The target is a bacterial polymerase nucleotidyl transferase domain-containing protein.

Target sequence: MRKEEVLALLRSRWPELCALGVAELYLFGSLARGEARPRSDVDLLVAFATPPGFEGYWRVKEFLESLLGRPVDLVMKGALKPWAVSEVLGEAVRVA

Starting minibinder sequence: SAYLRDARSMLEAVRGYISPERYDRFLRAIREAEANGPSDEVRRLFDELFEVYQRYVRENRFQ

The predicted pose of the binder on its target:
């Protein structure tokens, strides 16, 4: 799946992601760089409007995996050290 | 059932980062949820495991 296809799918369901508590979503990693292989996981960085807990995180991850038909590496922005956030955002494409 | 696989994956990722006692406690919670569905107590343990996992990600992702 190409970067543009992933972004289009995510953007088309953005209201549902917001309803699940998502405030920001970014595509990063090999897909964002145009280097993805056919079996690559989809790397997404997420910020939630309020802390999601396990169930809130899982609901979004399951929604994303179902939508994309692929494993998702869902990384919480708030879990990363500042330099890691800067590194990810340096290559990321914001979904909406 | 799919979220229980995610809970197991989180637990295995942090196994070396936590004590064997904590590992067994989380594993029992997962097994209880598989057998009987998640009680409120089991849900609190899953939130605790999630917190441990987020700390693990903070210290180990992008190192």
């Amino acid at each position: 799946m190409r970067k543009e296809e992933v972004l289009a799918l995510l953007r088309s369901r953005w209201p549902e992601l917001c309803a699940l508590g998502v405030a920001e979503l970014y595509l990063f990693g090999s897909l964002a760089r145009g280097e993805a292989r056919p079996r690559s996981d989809v790397d997404l960085l997420v910020a939630f409007a309020t802390p999601p807990g396990f169930e809130g995180y899982w609901r979004v991850k399951e929604f994303l995996e179902s939508l994309l038909g692929r494993p998702v590496d869902l990384v919480m922005k708030g879990a990363l050290k500042p330099w890691a956030v800067s590194e990810v955002l340096g290559e990321a494409v914001r979904v909406a | 059932s799919a979220y229980l696989r995610d809970a197991r994956s989180m637990l295995e990722a942090v196994r070396g980062y936590i004590s064997p006692e904590r590992y067994d406690r989380f594993l029992r919670a997962i097994r209880e949820a598989e057998a009987n569905g998640p009680s409120d107590e089991v849900r609190r343990l899953f939130d605790e495991l999630f917190e441990v996992y987020q700390r693990y990600v903070r210290e180990n992702r992008f190192q």

All structures are computed, and every effect on binding is a prediction that no experiment has checked.

Round 1 makes the binder mutations R43D+R58F, and the variant's predicted affinity sinks below the starting sequence's. Both sit in helix 3. Aspartate loses the salt bridge from R43 to target E55. Phenylalanine reaches target Y57 and V75 but gives up R58's contacts with A79 and K81 and its hydrogen bond to the L80 backbone. Either mutation could be responsible, and neither is kept.

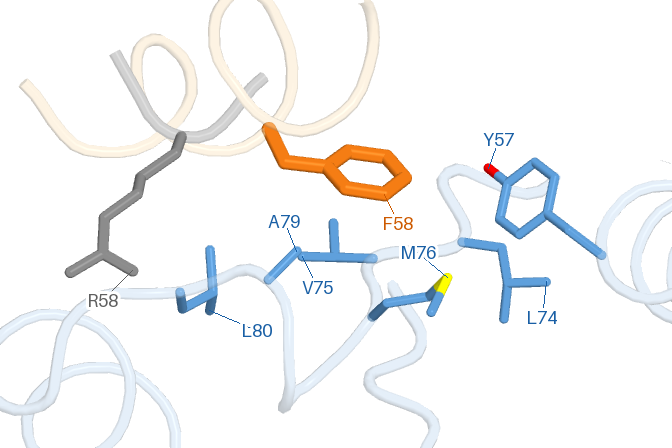
R58F near target Y57, V75, A79 and L80, with the old binder laid onto the new pose, the old side chain gray, the new one orange and target residues blue. Each close-up shows one of several predicted models, with close polar atoms joined by dashes; the discussion ignores those that don't recur across predictions.

Round 2 puts Y56W on the binder: predicted binding is up against the parent sequence, the best design so far. Neither ring at this helix 3 position keeps a lasting contact with the target, so contacts do not explain the gain. Y56W carries forward.

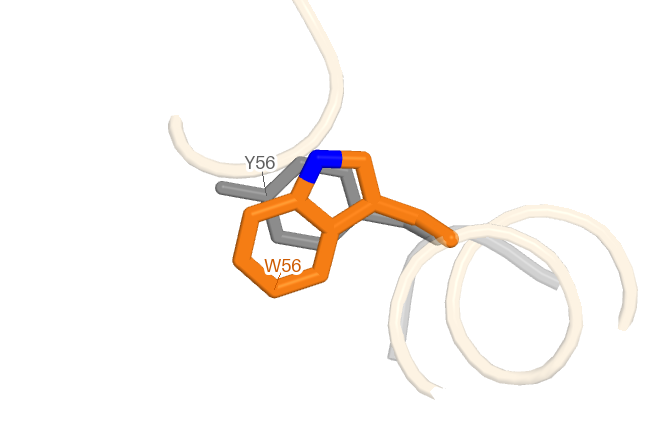
Y56W, with no target residue close enough to draw.

In round 3, V57A seems unfavorable to modeled binding. Valine, in helix 3, only brushes target A79 and L80, and alanine brushes just A79. Elsewhere, binder R58 gains target L80, but binder D6 and F62 lose target K61 and A84, respectively, suggesting an indirect cost. Valine stays.

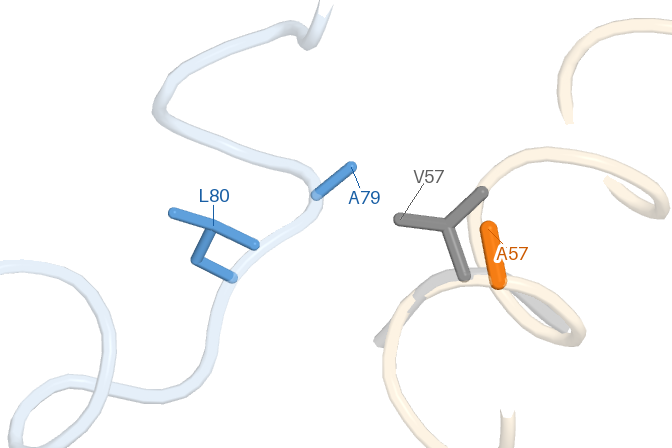
V57A beside target A79 and L80.

In round 4, the calculations indicate that D6Y favors complex formation. Aspartate in helix 1 lies against target W58 and forms a salt bridge with K61. Tyrosine gives up the charge pairing but spreads across target F54, Y57, W58 and K61, and hydrogen bonds to Y57. Covering this aromatic patch is probably worth more than the salt bridge. D6Y joins Y56W in the parent sequence.

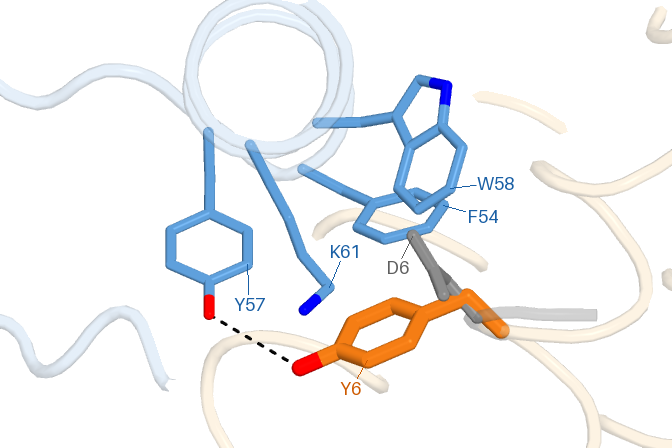
D6Y among target F54, Y57, W58 and K61.

Round 5 tests F50M, for which predicted binding is much lower. From helix 3, phenylalanine rests against target G53, F54, Y57 and M76, whereas methionine retains only F54 and Y57. A flexible chain apparently fills this site less well than a broad, rigid ring, even though both are hydrophobic. The mutation is dropped.

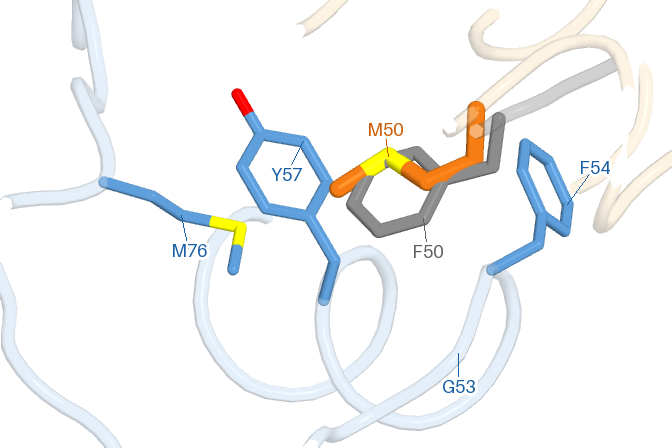
F50M with target G53, F54, Y57 and M76.

Round 6 combines A2I+E59S, and the variant's expected affinity falls far below that of the parent sequence. In helix 1, isoleucine keeps alanine's contact with target W58 and adds E62. In helix 3, serine loses the salt bridge to target K81. Binder Y6 also trades its packing against target Y57 for a hydrogen bond to E62. This round cannot apportion the loss, and both mutations are discarded.

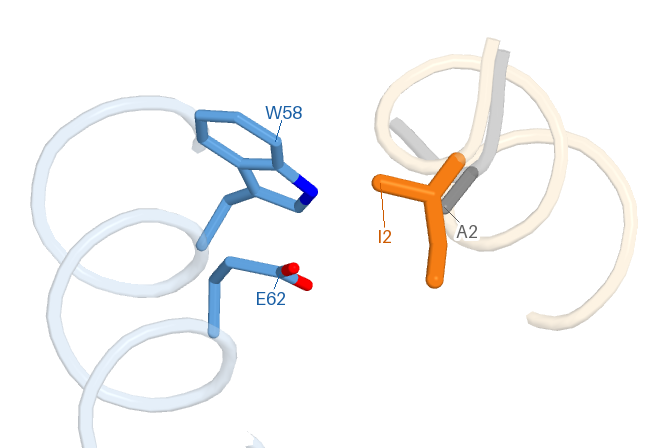
A2I beside target W58 and E62.

Round 7 places R61N on the binder: computed binding is sharply down. Arginine, in the loop after helix 3, pairs with target D73. The shorter, neutral asparagine merely grazes target K81 and W83, and neighboring binder F62 loses target V75. The salt bridge may help hold this tail in place, and R61 remains.

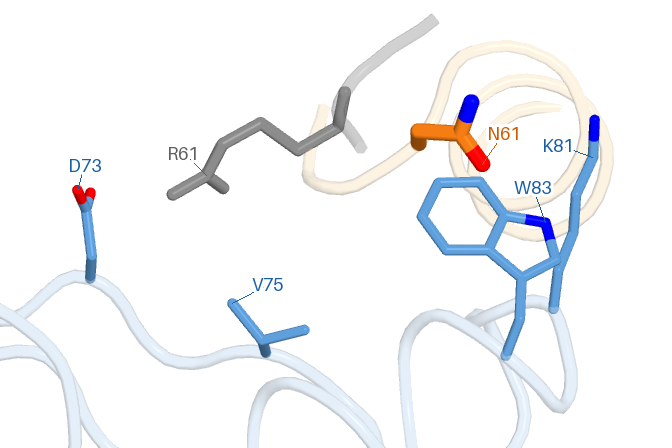
R61N with target D73, V75, K81 and W83.

In round 8, A2I alone appears strongly unfavorable to predicted binding. Here isoleucine leaves target W58, which alanine contacts, and only skims E62. Binder Y6 stops packing against target F54 and Y57, so the branched side chain may unseat helix 1. A2I is rejected. It could by itself account for round 6, which leaves the cost of E59S unknown.

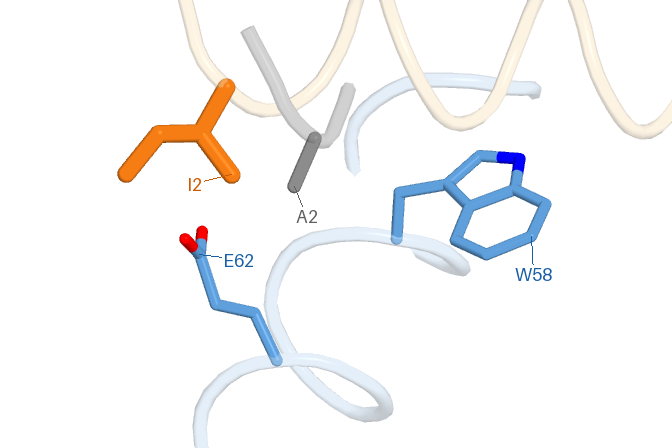
A2I as a single mutation, near target W58 and E62.

In round 9, the calculations indicate that Q63F is about neutral toward complex formation. The binder's terminal glutamine hardly reaches target W83, while phenylalanine settles against it. An aromatic contact at a presumably mobile chain end may be worth little. Q63 stays.

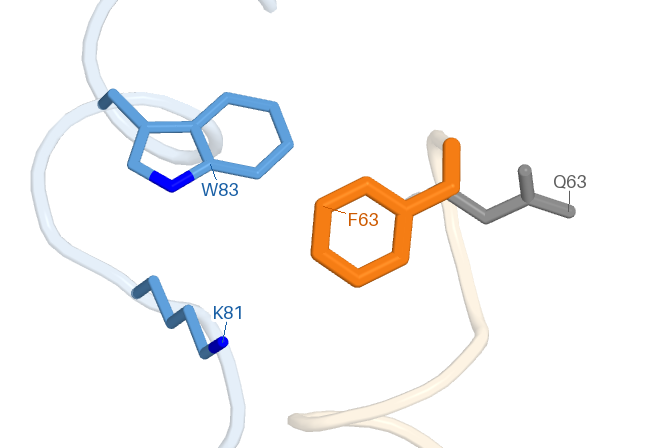
Q63F beside target K81 and W83.

For A7P, in round 10, modeled binding is lower. Both residues touch target F54, but nearby contacts shift: binder R5 and Y6 engage target E62, while binder A2 and Y6 lose packing against target W58 and Y57, respectively. Proline lacks the backbone amide hydrogen that a helix uses and may distort helix 1. It is not kept.

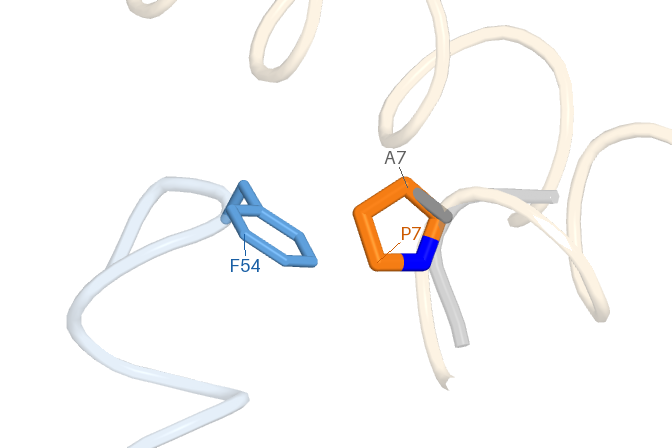
A7P next to target F54.

Round 11 makes E59D, and the variant's predicted affinity stays roughly level with the parent sequence's. Aspartate preserves the charge but is shorter, and the salt bridge to target K81 fades to a glancing contact. That bridge seems dispensable, although new contacts from binder M10 to target Y57 and binder F50 to target P52 may compensate. E59 is retained.

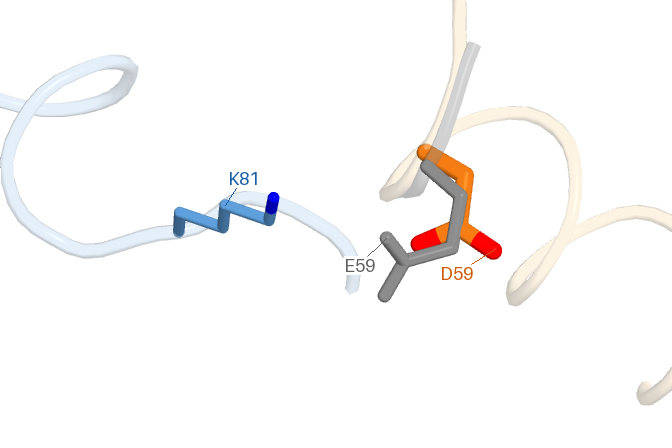
E59D next to target K81.

Round 12 introduces Y6L+E34A: predicted binding is up. Leucine covers target F54, Y57, W58 and K61 as tyrosine does, without the hydrogen bond to Y57. Binder M10 gains target Y57, binder F50 gains target P52, and binder A2 moves from target W58 to E62. The smaller hydrophobe may let the helices settle closer. Binder position 34, in helix 2, makes no persistent target contact either way, though alanine could stabilize the helix. The effects cannot be separated, and both mutations enter the parent sequence.

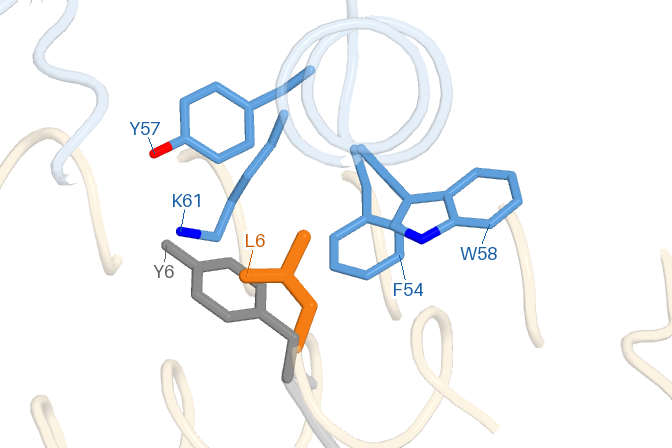
Y6L among target F54, Y57, W58 and K61.

In round 13, F50K looks highly unfavorable to computed binding. Lysine still lies along target G53, F54 and Y57 and hydrogen bonds to the P52 backbone, but it loses the ring's packing against P52 and M76. As with methionine, reduced coverage is a likely cause, perhaps compounded by a charge in nonpolar surroundings. F50 stays.

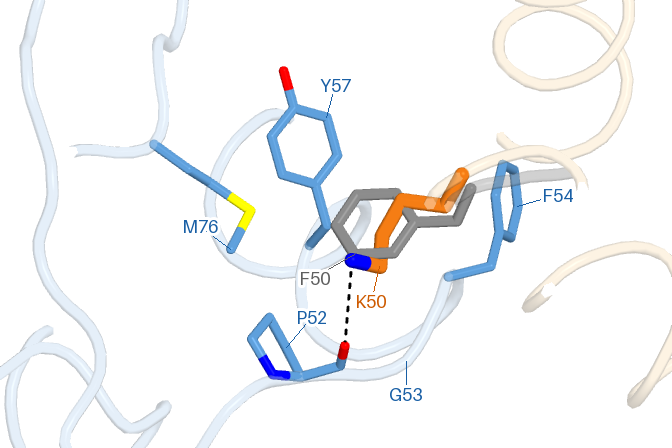
F50K with target P52, G53, F54, Y57 and M76.

In round 14, the calculations indicate that F46A+F62Q strongly disfavors complex formation. Alanine in helix 3 still meets target F54, with less surface to offer, and the salt bridge from binder R43 to target E55 disappears. In the tail, glutamine keeps target L80 and A84 but exchanges the hydrophobic F28, V75 and V88 for W83 and K81, including a hydrogen bond to the K81 backbone. Losing either ring could be costly, and both are retained.

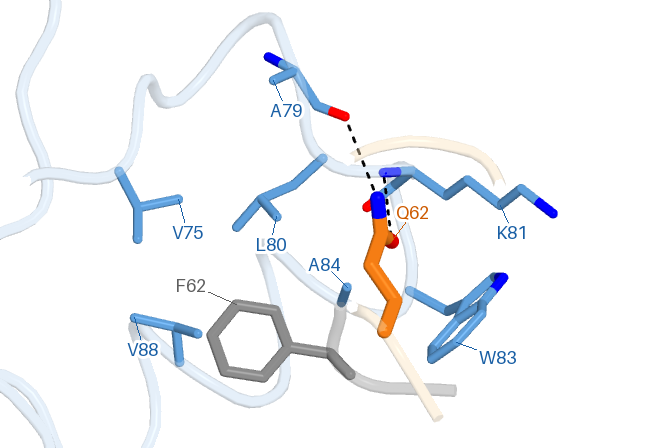
F62Q with target V75, L80, K81, W83, A84 and V88.

Round 15 tries A7K, for which expected binding is much lower. Lysine touches target F54 as alanine does, but binder F46 loses that residue and binder R43 loses its salt bridge to target E55. The long, charged chain probably crowds the spot where helices 1 and 3 meet the target. Alanine remains.

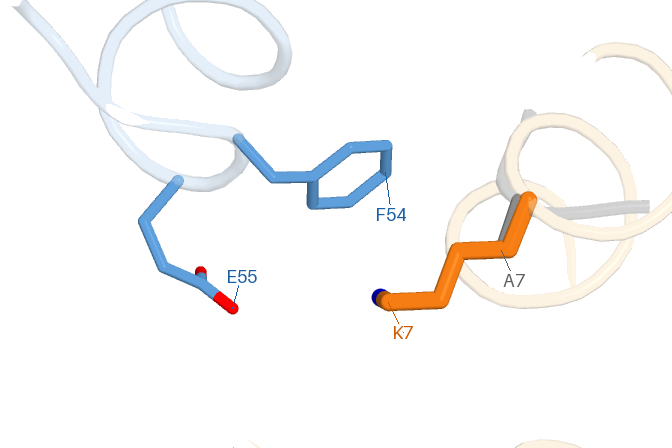
A7K beside target F54 and E55.

Round 16 makes L6D, and the variant's modeled affinity drops far below that of the parent sequence. Restoring the starting aspartate brings a hydrogen bond to target W58 and a salt bridge to K61, but forfeits leucine's contacts with F54 and Y57. As in round 4, hydrophobic coverage seems to outweigh polar bonds here. L6 stays.

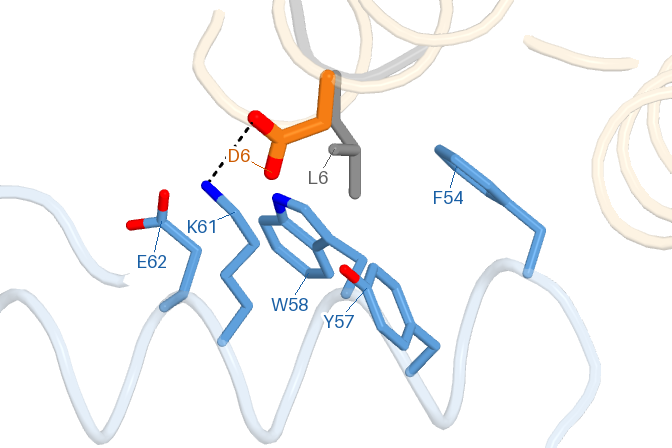
L6D with target F54, Y57, W58, K61 and E62.

Round 17 puts E51Q on the binder: predicted binding is essentially flat. Neither side chain at this helix 3 position engages the target consistently, which fits the charge mattering little. The parent sequence is unchanged.

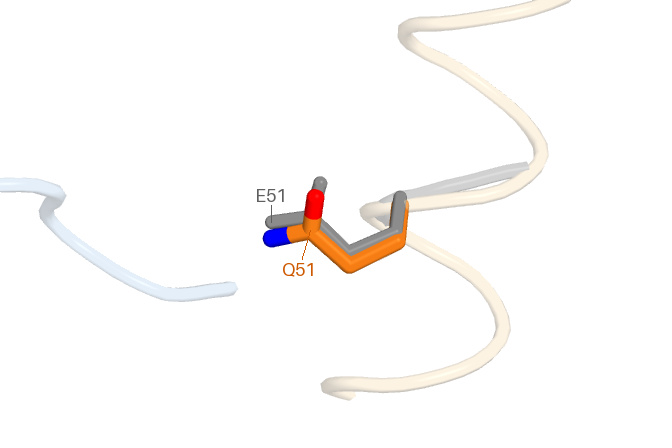
E51Q, with no target residue near enough to show.

The best design in the series is the round 12 variant, which differs from the start by D6L+E34A+Y56W. It is predicted to bind far better than the start, and its interface is modeled with confidence.

Final sequence: SAYLRLARSMLEAVRGYISPERYDRFLRAIREAAANGPSDEVRRLFDELFEVYQRWVRENRFQ

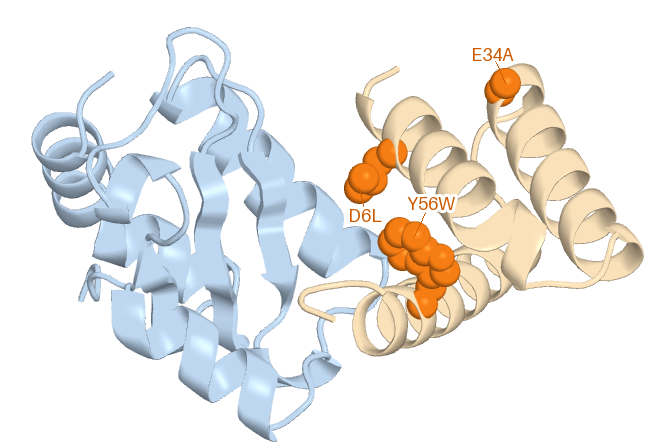
The whole final complex, with the target pale blue, the binder pale orange and the side chains that differ from the start as orange spheres.

The predictions favor a binder that covers target F54, Y57 and W58 with hydrophobic side chains, supplied here by binder Y3, L6, A7, M10, F46 and F50. Binder position 6 does better with leucine or tyrosine than with aspartate, and position 50 prefers phenylalanine, which also reaches target M76, to methionine or lysine. Binder positions 2 and 7 favor alanine, so isoleucine at the former and proline or lysine at the latter are best avoided.

In the tail, the models favor keeping binder F62 against target F28, V75, L80, A84 and V88, and binder R61 paired with target D43 and D73. Binder R43 pairs with target E55, while binder D47 and R58 hydrogen bond to the target backbone at F54 and L80. Support for binder R43, R58, F46 and F62 comes only from paired mutations, and Y3, M10 and D47 are never varied. At the margin of the interface and beyond, the predictions prefer valine to alanine at binder position 57 and tryptophan to tyrosine at 56, while the mutations tried alone at 51, 59 and 63 make little difference.